Student: A tryptophan in one of the loops catches my eye at this site on the MutT/NUDIX family protein from Planococcaceae.

The target sequence is: MEMSNWKGAAGVCINEKNEVLLVLQGVPGEEKKWTVPAGGIEGAETVEQCCTREFFEETGLSVRVIEKLSTRAGEYEDSKVSFEVVYFKVEVTGGEIVLHREDEWIADVAWKPIAEIRELEMTYPDDAELIESLAVQ

The starting design, a 72-residue minibinder, is: RKKFIPPVLENILKEADKELKKGSASAFEADSELMEAALKVIKDSDSPYYKKMRERLLERLREEMEEILKSQ

Co-folded model of the target and the binder:
């Protein structure tokens, strides 16, 4: 079986109150956890375009990419999947938070204080360190 | 539920579910790589949600094969 490659982007958006925009998501019918808005590249878009599109689709907020922060990458041999997720710092340019009721994966969209992030159940616990490093002191 | 799926692989399932909801009529170049990756992730699940998703993924790939054969 051939290795499948999946590429995506994630947006880290922090406001002036040191809050990060998170989504509560997970498999329909199962426990959900907090994560930054993220998704996979579609068509011929760039990874930056993927980031802003997914951010808007999942939160209702329009954002722009400020800088690349890091990349999460790896392989799962049992599933024959390799992956790459690029993390960007983004800032809001417009829109307002919208929770789409028909979306069975996303249950909530909220600004969360960075100071409380370690108390949240996060899909990727290591994201907490990255998010904390971006807080304005 | 009985089989742990790492969180990044769940994102593949989320993206595949989104693509399936767009329908086959809207895509000439369906993302077969995404659909195949999703099938690899869920291949032996007892979850009703994943069983239903597996059926939808297989149907989508069959439709894409038919389109490819018609374009020759």
């Amino acid at each position: 079986m051939e290795m499948s490659n999946w590429k995506g982007a994630a947006g880290v958006c922090i406001n002036e109150k040191n809050e990060v925009l998170l989504v509560l998501q997970g498999v329909p019918g199962e426990e959900k956890k907090w994560t930054v808005p993220a998704g996979g590249i579609e068509g011929a878009e760039t990874v930056e375009q993927c980031c802003t599109r997914e951010f808007f689709e999942e939160t209702g907020l329009s954002v722009r990419v400020i800088e690349k922060l890091s990349t999460r990458a790896g392989e799962y041999e049992d599933s024959k999947v390799s992956f790459e997720v690029v993390y960007f710092k983004v800032e809001v340019t417009g829109g307002e938070i919208v929770l789409h009721r028909e979306d069975e994966w996303i249950a909530d969209v909220a600004w969360k204080p960075i100071a409380e992030i370690r108390e949240l159940e996060m899909t990727y616990p290591d994201d907490a360190e990255l998010i904390e490093s971006l807080a304005v002191q | 539920r009985k089989k742990f799926i790492p969180p990044v692989l769940e994102n593949i399932l989320k993206e595949a579910d989104k693509e399936l909801k767009k329908g086959s009529a809207s895509a000439f170049e369906a993302d077969s790589e995404l659909m195949e990756a999703a099938l690899k992730v869920i291949k032996d699940s007892d979850s009703p949600y994943y069983k239903k998703m597996r059926e939808r993924l297989l149907e989508r790939l069959r439709e894409e094969m038919e389109e490819i054969l018609k374009s020759q």

How does the binder meet that tryptophan and its surroundings?

Tutor: All the structures here are predicted, and the effects on binding are computed from them rather than measured. That tryptophan is the target's W105, touched by the binder's first and third helices. The first helix also runs past the target's aromatic W6, Y76, F83 and Y124 and its acidic E42, E54, E57 and E58. The second helix lies near the target's S4 and K80.

Student: What does V41→I do in the binder's second helix?

Tutor: Predicted affinity increases, and this variant becomes the current lead. Valine only grazes the target's S79 and V81, whereas isoleucine, one carbon larger, rests against V81. A closer hydrophobic fit may help, though contacts also shift elsewhere, including a new hydrogen bond from binder S47 to target E30.

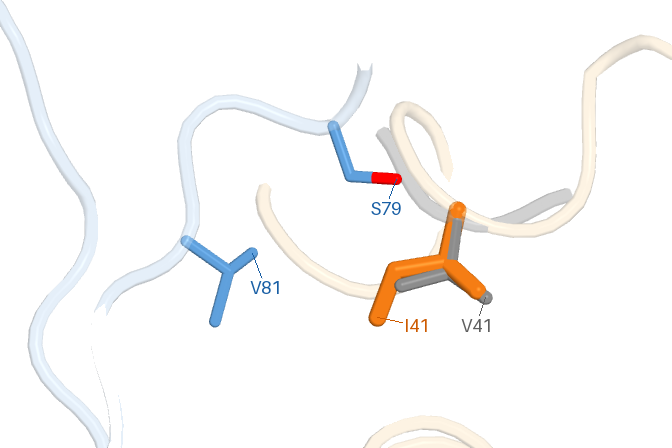
V41→I beside target S79 and V81, with the old side chain in gray, the new one in orange and target residues in blue. Each close-up shows one of several predicted models, with close polar atoms joined by dashes; the discussion ignores those that don't recur across predictions.

Student: And a much larger side chain there, I41→Y?

Tutor: Predicted binding is about unchanged, so isoleucine stays. Tyrosine gives up the contact with target V81 and finds no lasting partner, while binder L34 and E15 gain contacts with target W6. Those gains may offset the losses.

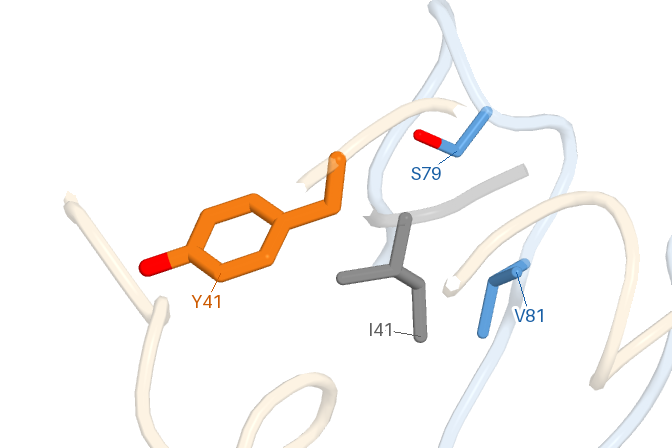
I41→Y with target S79 and V81.

Student: What about A37→M, a turn earlier in that helix?

Tutor: It is predicted to strengthen binding and joins the current lead. Alanine hardly reaches target S4, but methionine lies against S4, W6 and V81. Its long, flexible, nonpolar side chain probably fills space over these target strands that alanine leaves empty.

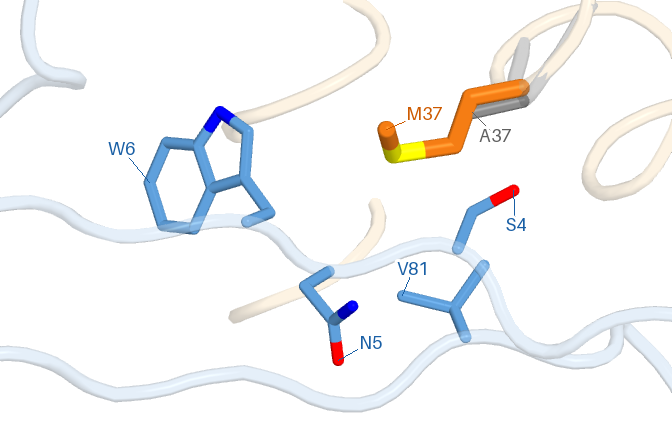
A37→M with target S4, N5, W6 and V81.

Student: How does P7→E fare at the start of the first helix?

Tutor: It comes out behind in the prediction, and proline stays. Both side chains touch target T123 and Y124, so the local contacts don't explain the result. Farther away, binder I41 loses target V81, and binder K40 loses a hydrogen bond to the backbone of target K80. Proline's rigid ring may help set how the binder sits.

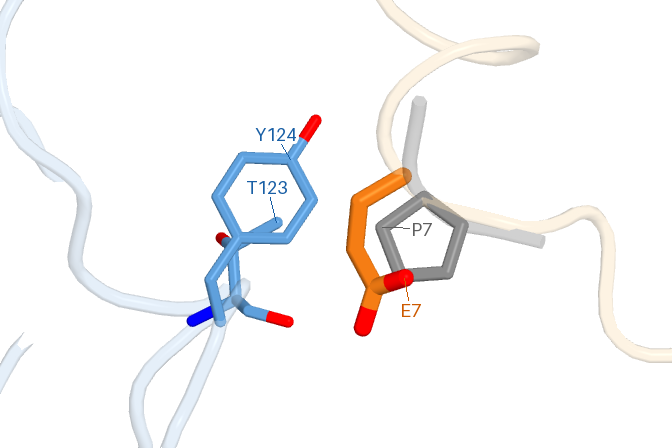
P7→E with target T123 and Y124.

Student: Farther along that helix, what happens with D17→L?

Tutor: Predicted affinity decreases sharply, so the change is dropped. Aspartate both touches target W105 and forms a hydrogen bond with it, presumably at the indole NH. Leucine keeps the touch but cannot make that bond. Binder N11, E15 and K21 lose polar contacts too, so the damage may spread along the helix.

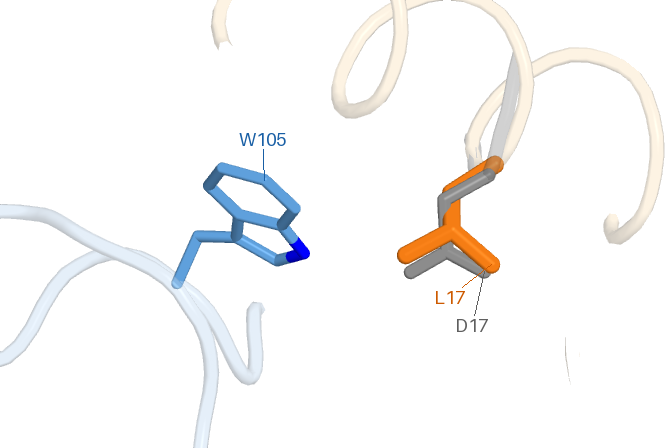
D17→L with target W105.

Student: N11→M also swaps a polar side chain for a nonpolar one. What does it do?

Tutor: This variant is predicted to bind more tightly and becomes the current lead. In the first helix, asparagine touches target W6 and hydrogen-bonds to Q25. Methionine gives up that bond, keeps W6 and reaches target A38 and Y124. These neighbors are largely nonpolar, so the added packing seems to be worth more than the lost hydrogen bond.

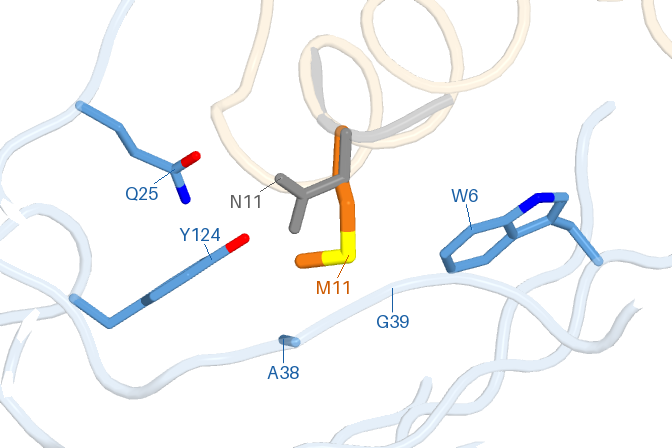
N11→M with target W6, Q25, A38, G39 and Y124.

Student: What if a charge goes in nearby, with V8→E?

Tutor: Predicted affinity is essentially the same, and valine stays. Valine sits against target Y76 and F83 and has a backbone hydrogen bond to Y124. Glutamate lacks that bond but touches the same aromatic residues, adding a salt bridge to target R72 and a hydrogen bond to Y76. The cost of partly burying a charge may cancel those gains.

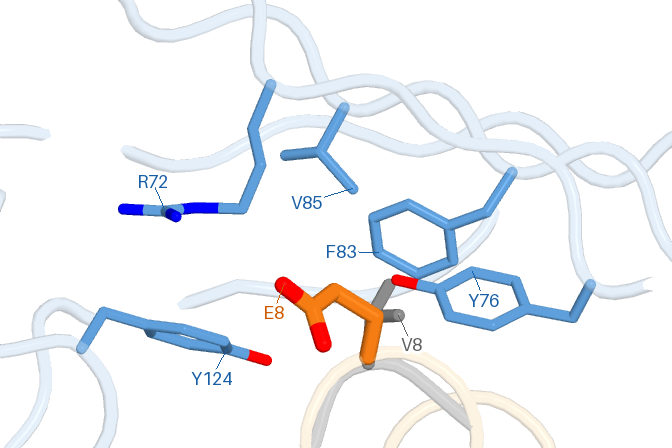
V8→E with target R72, Y76, F83, V85 and Y124.

Student: How about an aromatic ring beside the target's W105, with D17→Y?

Tutor: Predicted binding is greatly reduced, so the current lead keeps aspartate. Tyrosine lies against target W105 and forms a hydrogen bond with E104, but the bond to W105 is gone. Apparently a bond to the neighboring residue is no substitute.

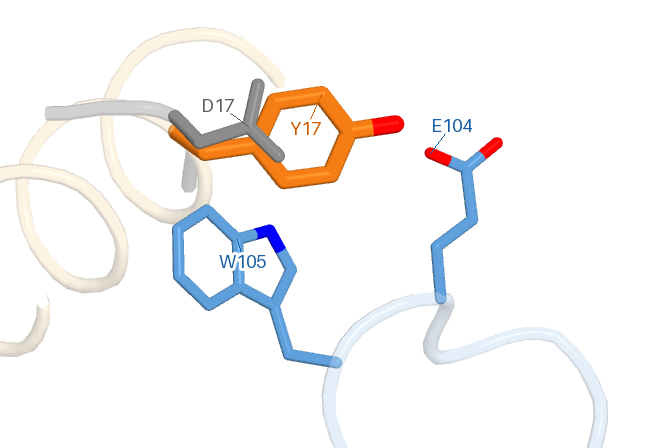
D17→Y with target E104 and W105.

Student: In the third helix, what comes of Y49→F?

Tutor: The variant comes out level in the prediction and isn't carried forward. In the current lead, tyrosine touches target V27 and P28; phenylalanine keeps these and adds W105. That suggests the ring does the work here, with little help from the hydroxyl.

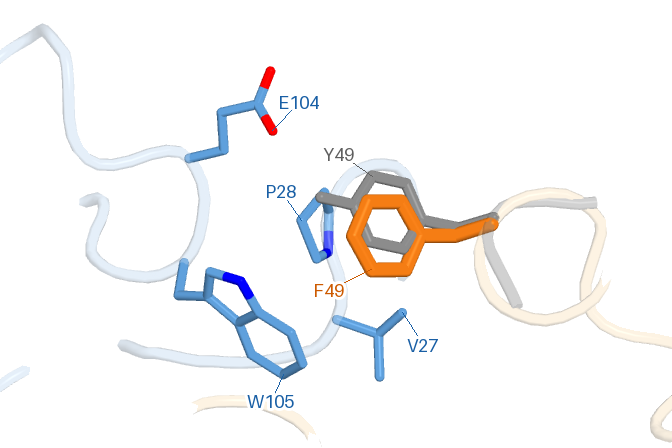
Y49→F with target V27, P28, E104 and W105.

Student: And two changes together, K14→N + L34→M?

Tutor: The pair is predicted to weaken binding, and neither is kept. In the first helix, lysine makes a salt bridge with target E58 and a hydrogen bond to Q25, and leans on W105. Asparagine retains only W105, and binder K18 also loses its bridges to target E54 and E57. In the second helix, leucine just brushes target W6, while methionine has no stable contact. Lost charge pairing is the likelier cause, but the two changes aren't tested separately.

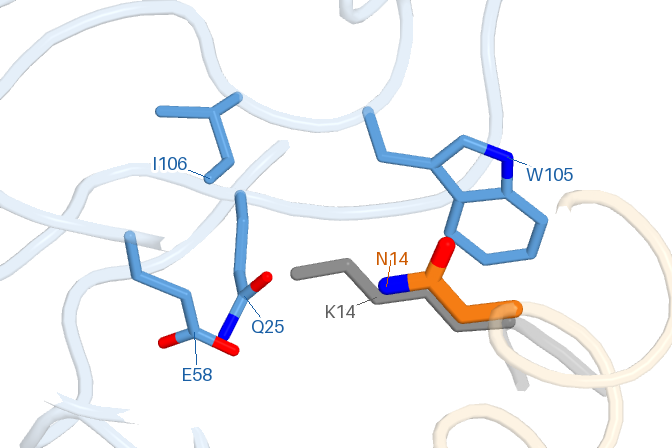
K14→N with target Q25, E58, W105 and I106.

Student: What about E15→H + K40→R?

Tutor: Predicted binding is improved, and both enter the current lead. Binder E15, in the first helix, hydrogen-bonds to the backbone of target G40 but sits near the negative E42 and E54. Histidine removes that like-charge pairing, rests on G40 and hydrogen-bonds to target W6. On the second helix, lysine only touches target S79, whereas arginine adds hydrogen bonds to S4 and the backbones of S79 and K80. Relief of repulsion and arginine's extra donors could both help, so neither change gets the credit alone.

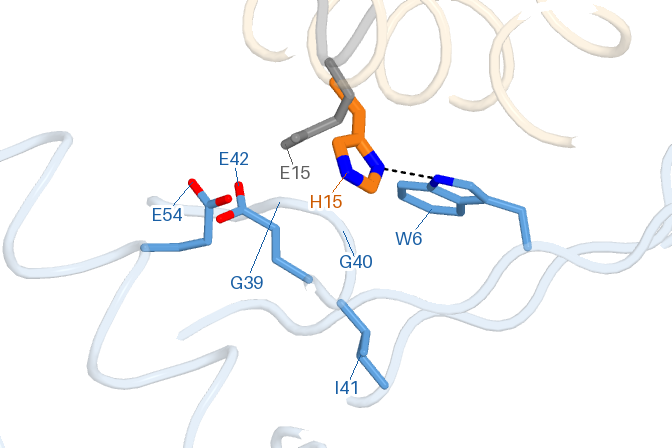
E15→H with target W6, G39, G40, I41, E42 and E54.

Student: How does P7→V + D17→I compare?

Tutor: It falls far behind in the prediction and is discarded. Valine still touches target T123 and Y124 but lacks the backbone hydrogen bond that proline now makes to Y124. Isoleucine scarcely meets target W105, and the hydrogen bond there disappears. This fits the other results at binder position 17, although losing the proline may contribute.

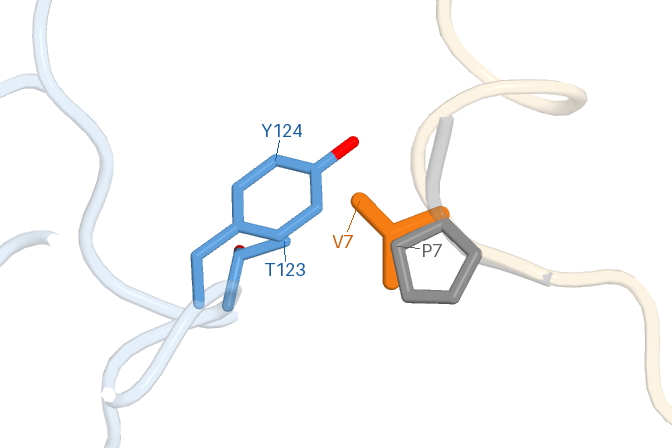
P7→V with target T123 and Y124.

Student: What does a polar replacement do, D17→H?

Tutor: That variant is predicted to bind more weakly, so aspartate remains. Histidine can form hydrogen bonds in principle, but here it makes none with target W105 and only skims it. Binder K21 also loses its salt bridge to target E104. Each of these replacements for aspartate loses the W105 bond, which suggests that a short, well-placed acceptor matters.

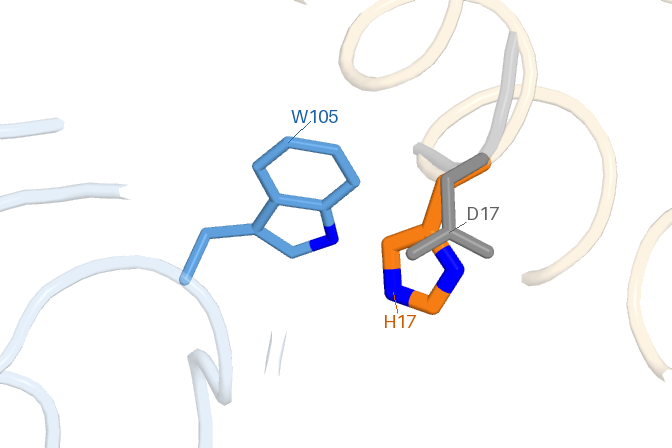
D17→H with target W105.

Student: And V8→E + E19→M, both in the first helix?

Tutor: Predicted affinity hardly moves, and the current lead stands. Glutamate at binder position 8 again pairs with target R72 and hydrogen-bonds to Y76, without the backbone bond to Y124. At position 19, methionine replaces a negative charge near target E42 with a packing contact. These contacts look favorable, yet they yield no clear predicted gain.

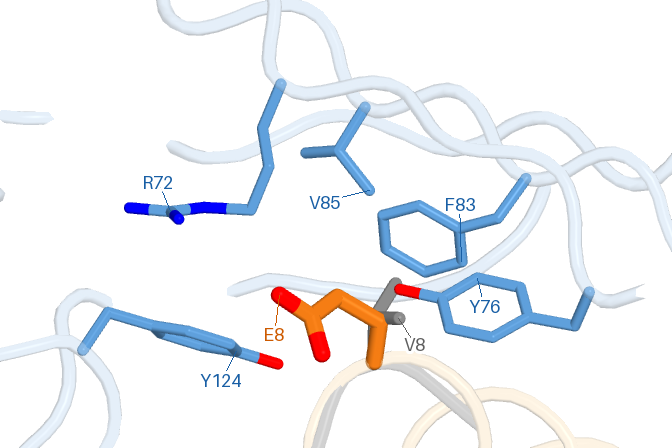
V8→E with target R72, Y76, F83, V85 and Y124.

Student: What is the effect of R62→K in the third helix?

Tutor: Predicted binding is practically unchanged, so arginine stays. Neither side chain keeps in contact with the target, and the positive charge is conserved, which probably leaves the interface undisturbed.

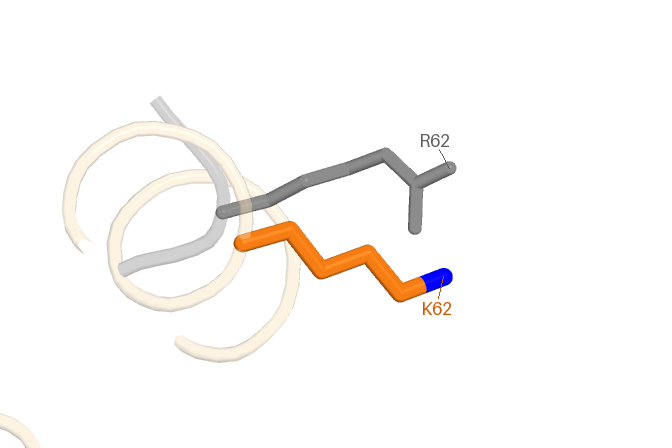
R62→K, with no target residue near enough to be drawn.

Student: And K3→R, in the binder's opening loop?

Tutor: It comes out about even in the prediction and isn't adopted. Here too, one positive side chain replaces another, and neither has a lasting partner on the target.

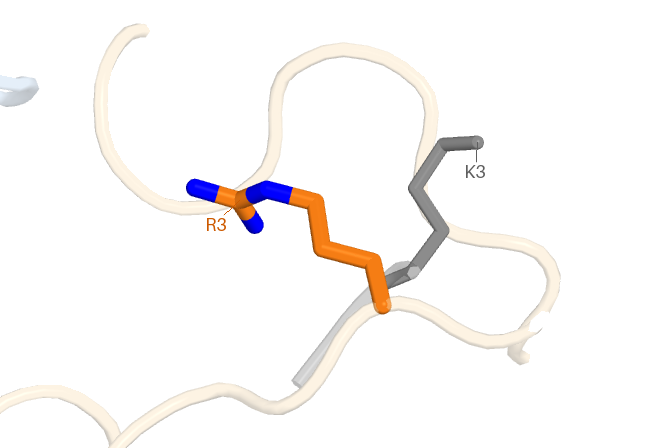
K3→R, with no target residue close enough to show.

Student: What happens with I41→L?

Tutor: Predicted affinity decreases, and isoleucine is retained. Leucine keeps target V81 and also reaches Y76 and S79. However, binder P6, V8 and L9 all lose their packing against Y76, although L9 gains a backbone hydrogen bond to it. Leucine's different branching may disturb the way that tyrosine meets the first helix, so a local gain could cost more elsewhere.

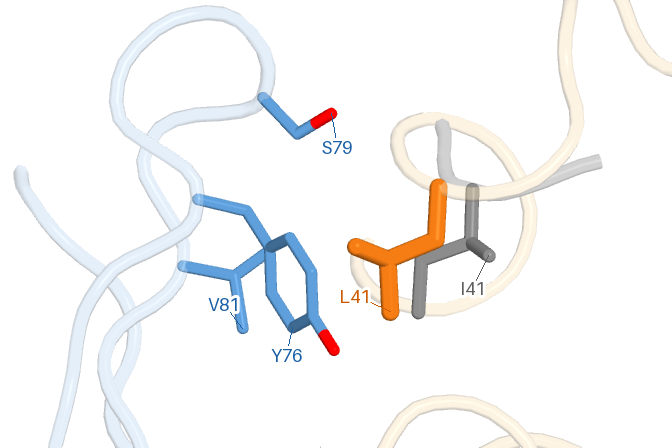
I41→L with target Y76, S79 and V81.

Student: How does H15→Q do?

Tutor: Predicted binding stays about the same, and histidine remains. Glutamine preserves the hydrogen bond to target W6 and the contact with G40. It adds a bond to the backbone of target I41, while binder K22 loses its salt bridge to target E42. Either polar side chain seems to suit this spot.

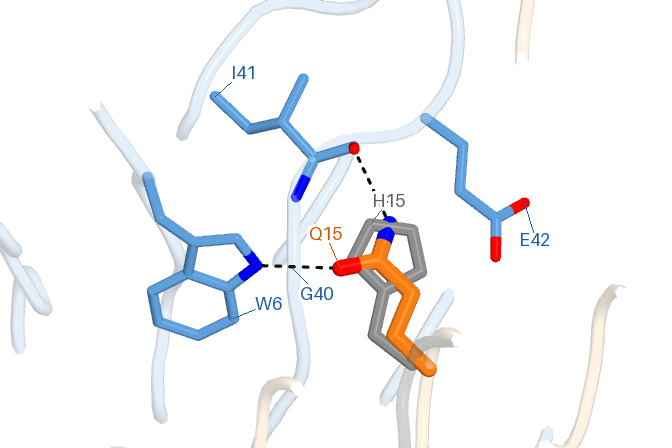
H15→Q with target W6, G40, I41 and E42.

Student: Which design is best overall?

Tutor: The one carrying N11→M + E15→H + A37→M + K40→R + V41→I. It is predicted to bind far more tightly than the starting design, and its interface is modelled with confidence.

Its sequence is: RKKFIPPVLEMILKHADKELKKGSASAFEADSELMEMALRIIKDSDSPYYKKMRERLLERLREEMEEILKSQ

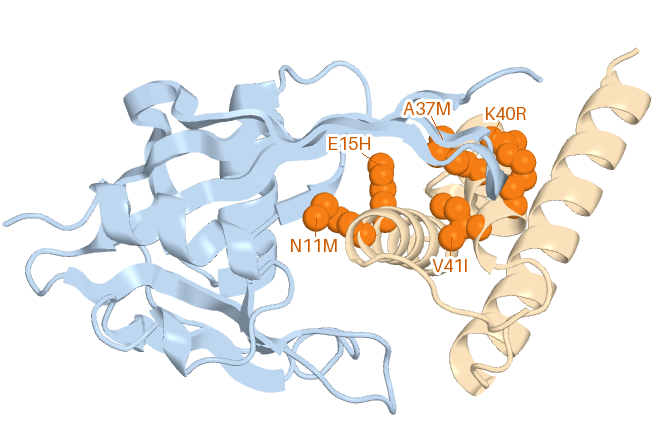
The whole final complex, with the target in pale blue, the binder in pale orange and the side chains that differ from the start as orange spheres.

Student: So what does this target want from a binder?

Tutor: The predictions favor long nonpolar side chains around target W6, supplied by binder M11 and M37, and isoleucine at binder position 41 beside target V81, where tyrosine does about as well. At binder position 17 they favor aspartate, hydrogen-bonded to target W105, over every replacement tried. Binder P7 is worth keeping against target T123 and Y124, while position 8 accepts valine or glutamate and position 49 tyrosine or phenylalanine.

Facing the target's acidic patch, the favored design keeps binder K14, K18 and K22. It combines histidine at position 15, where glutamine also serves, with arginine at position 40 to reach the target's backbone. The support for K14, R40 and removing the acid at position 15 comes only from paired changes.

The predictions argue against giving up the hydrogen bond to target W105, removing the binder's salt bridges to the acidic patch, or disturbing the binder's packing around target Y76, as leucine at position 41 appears to do.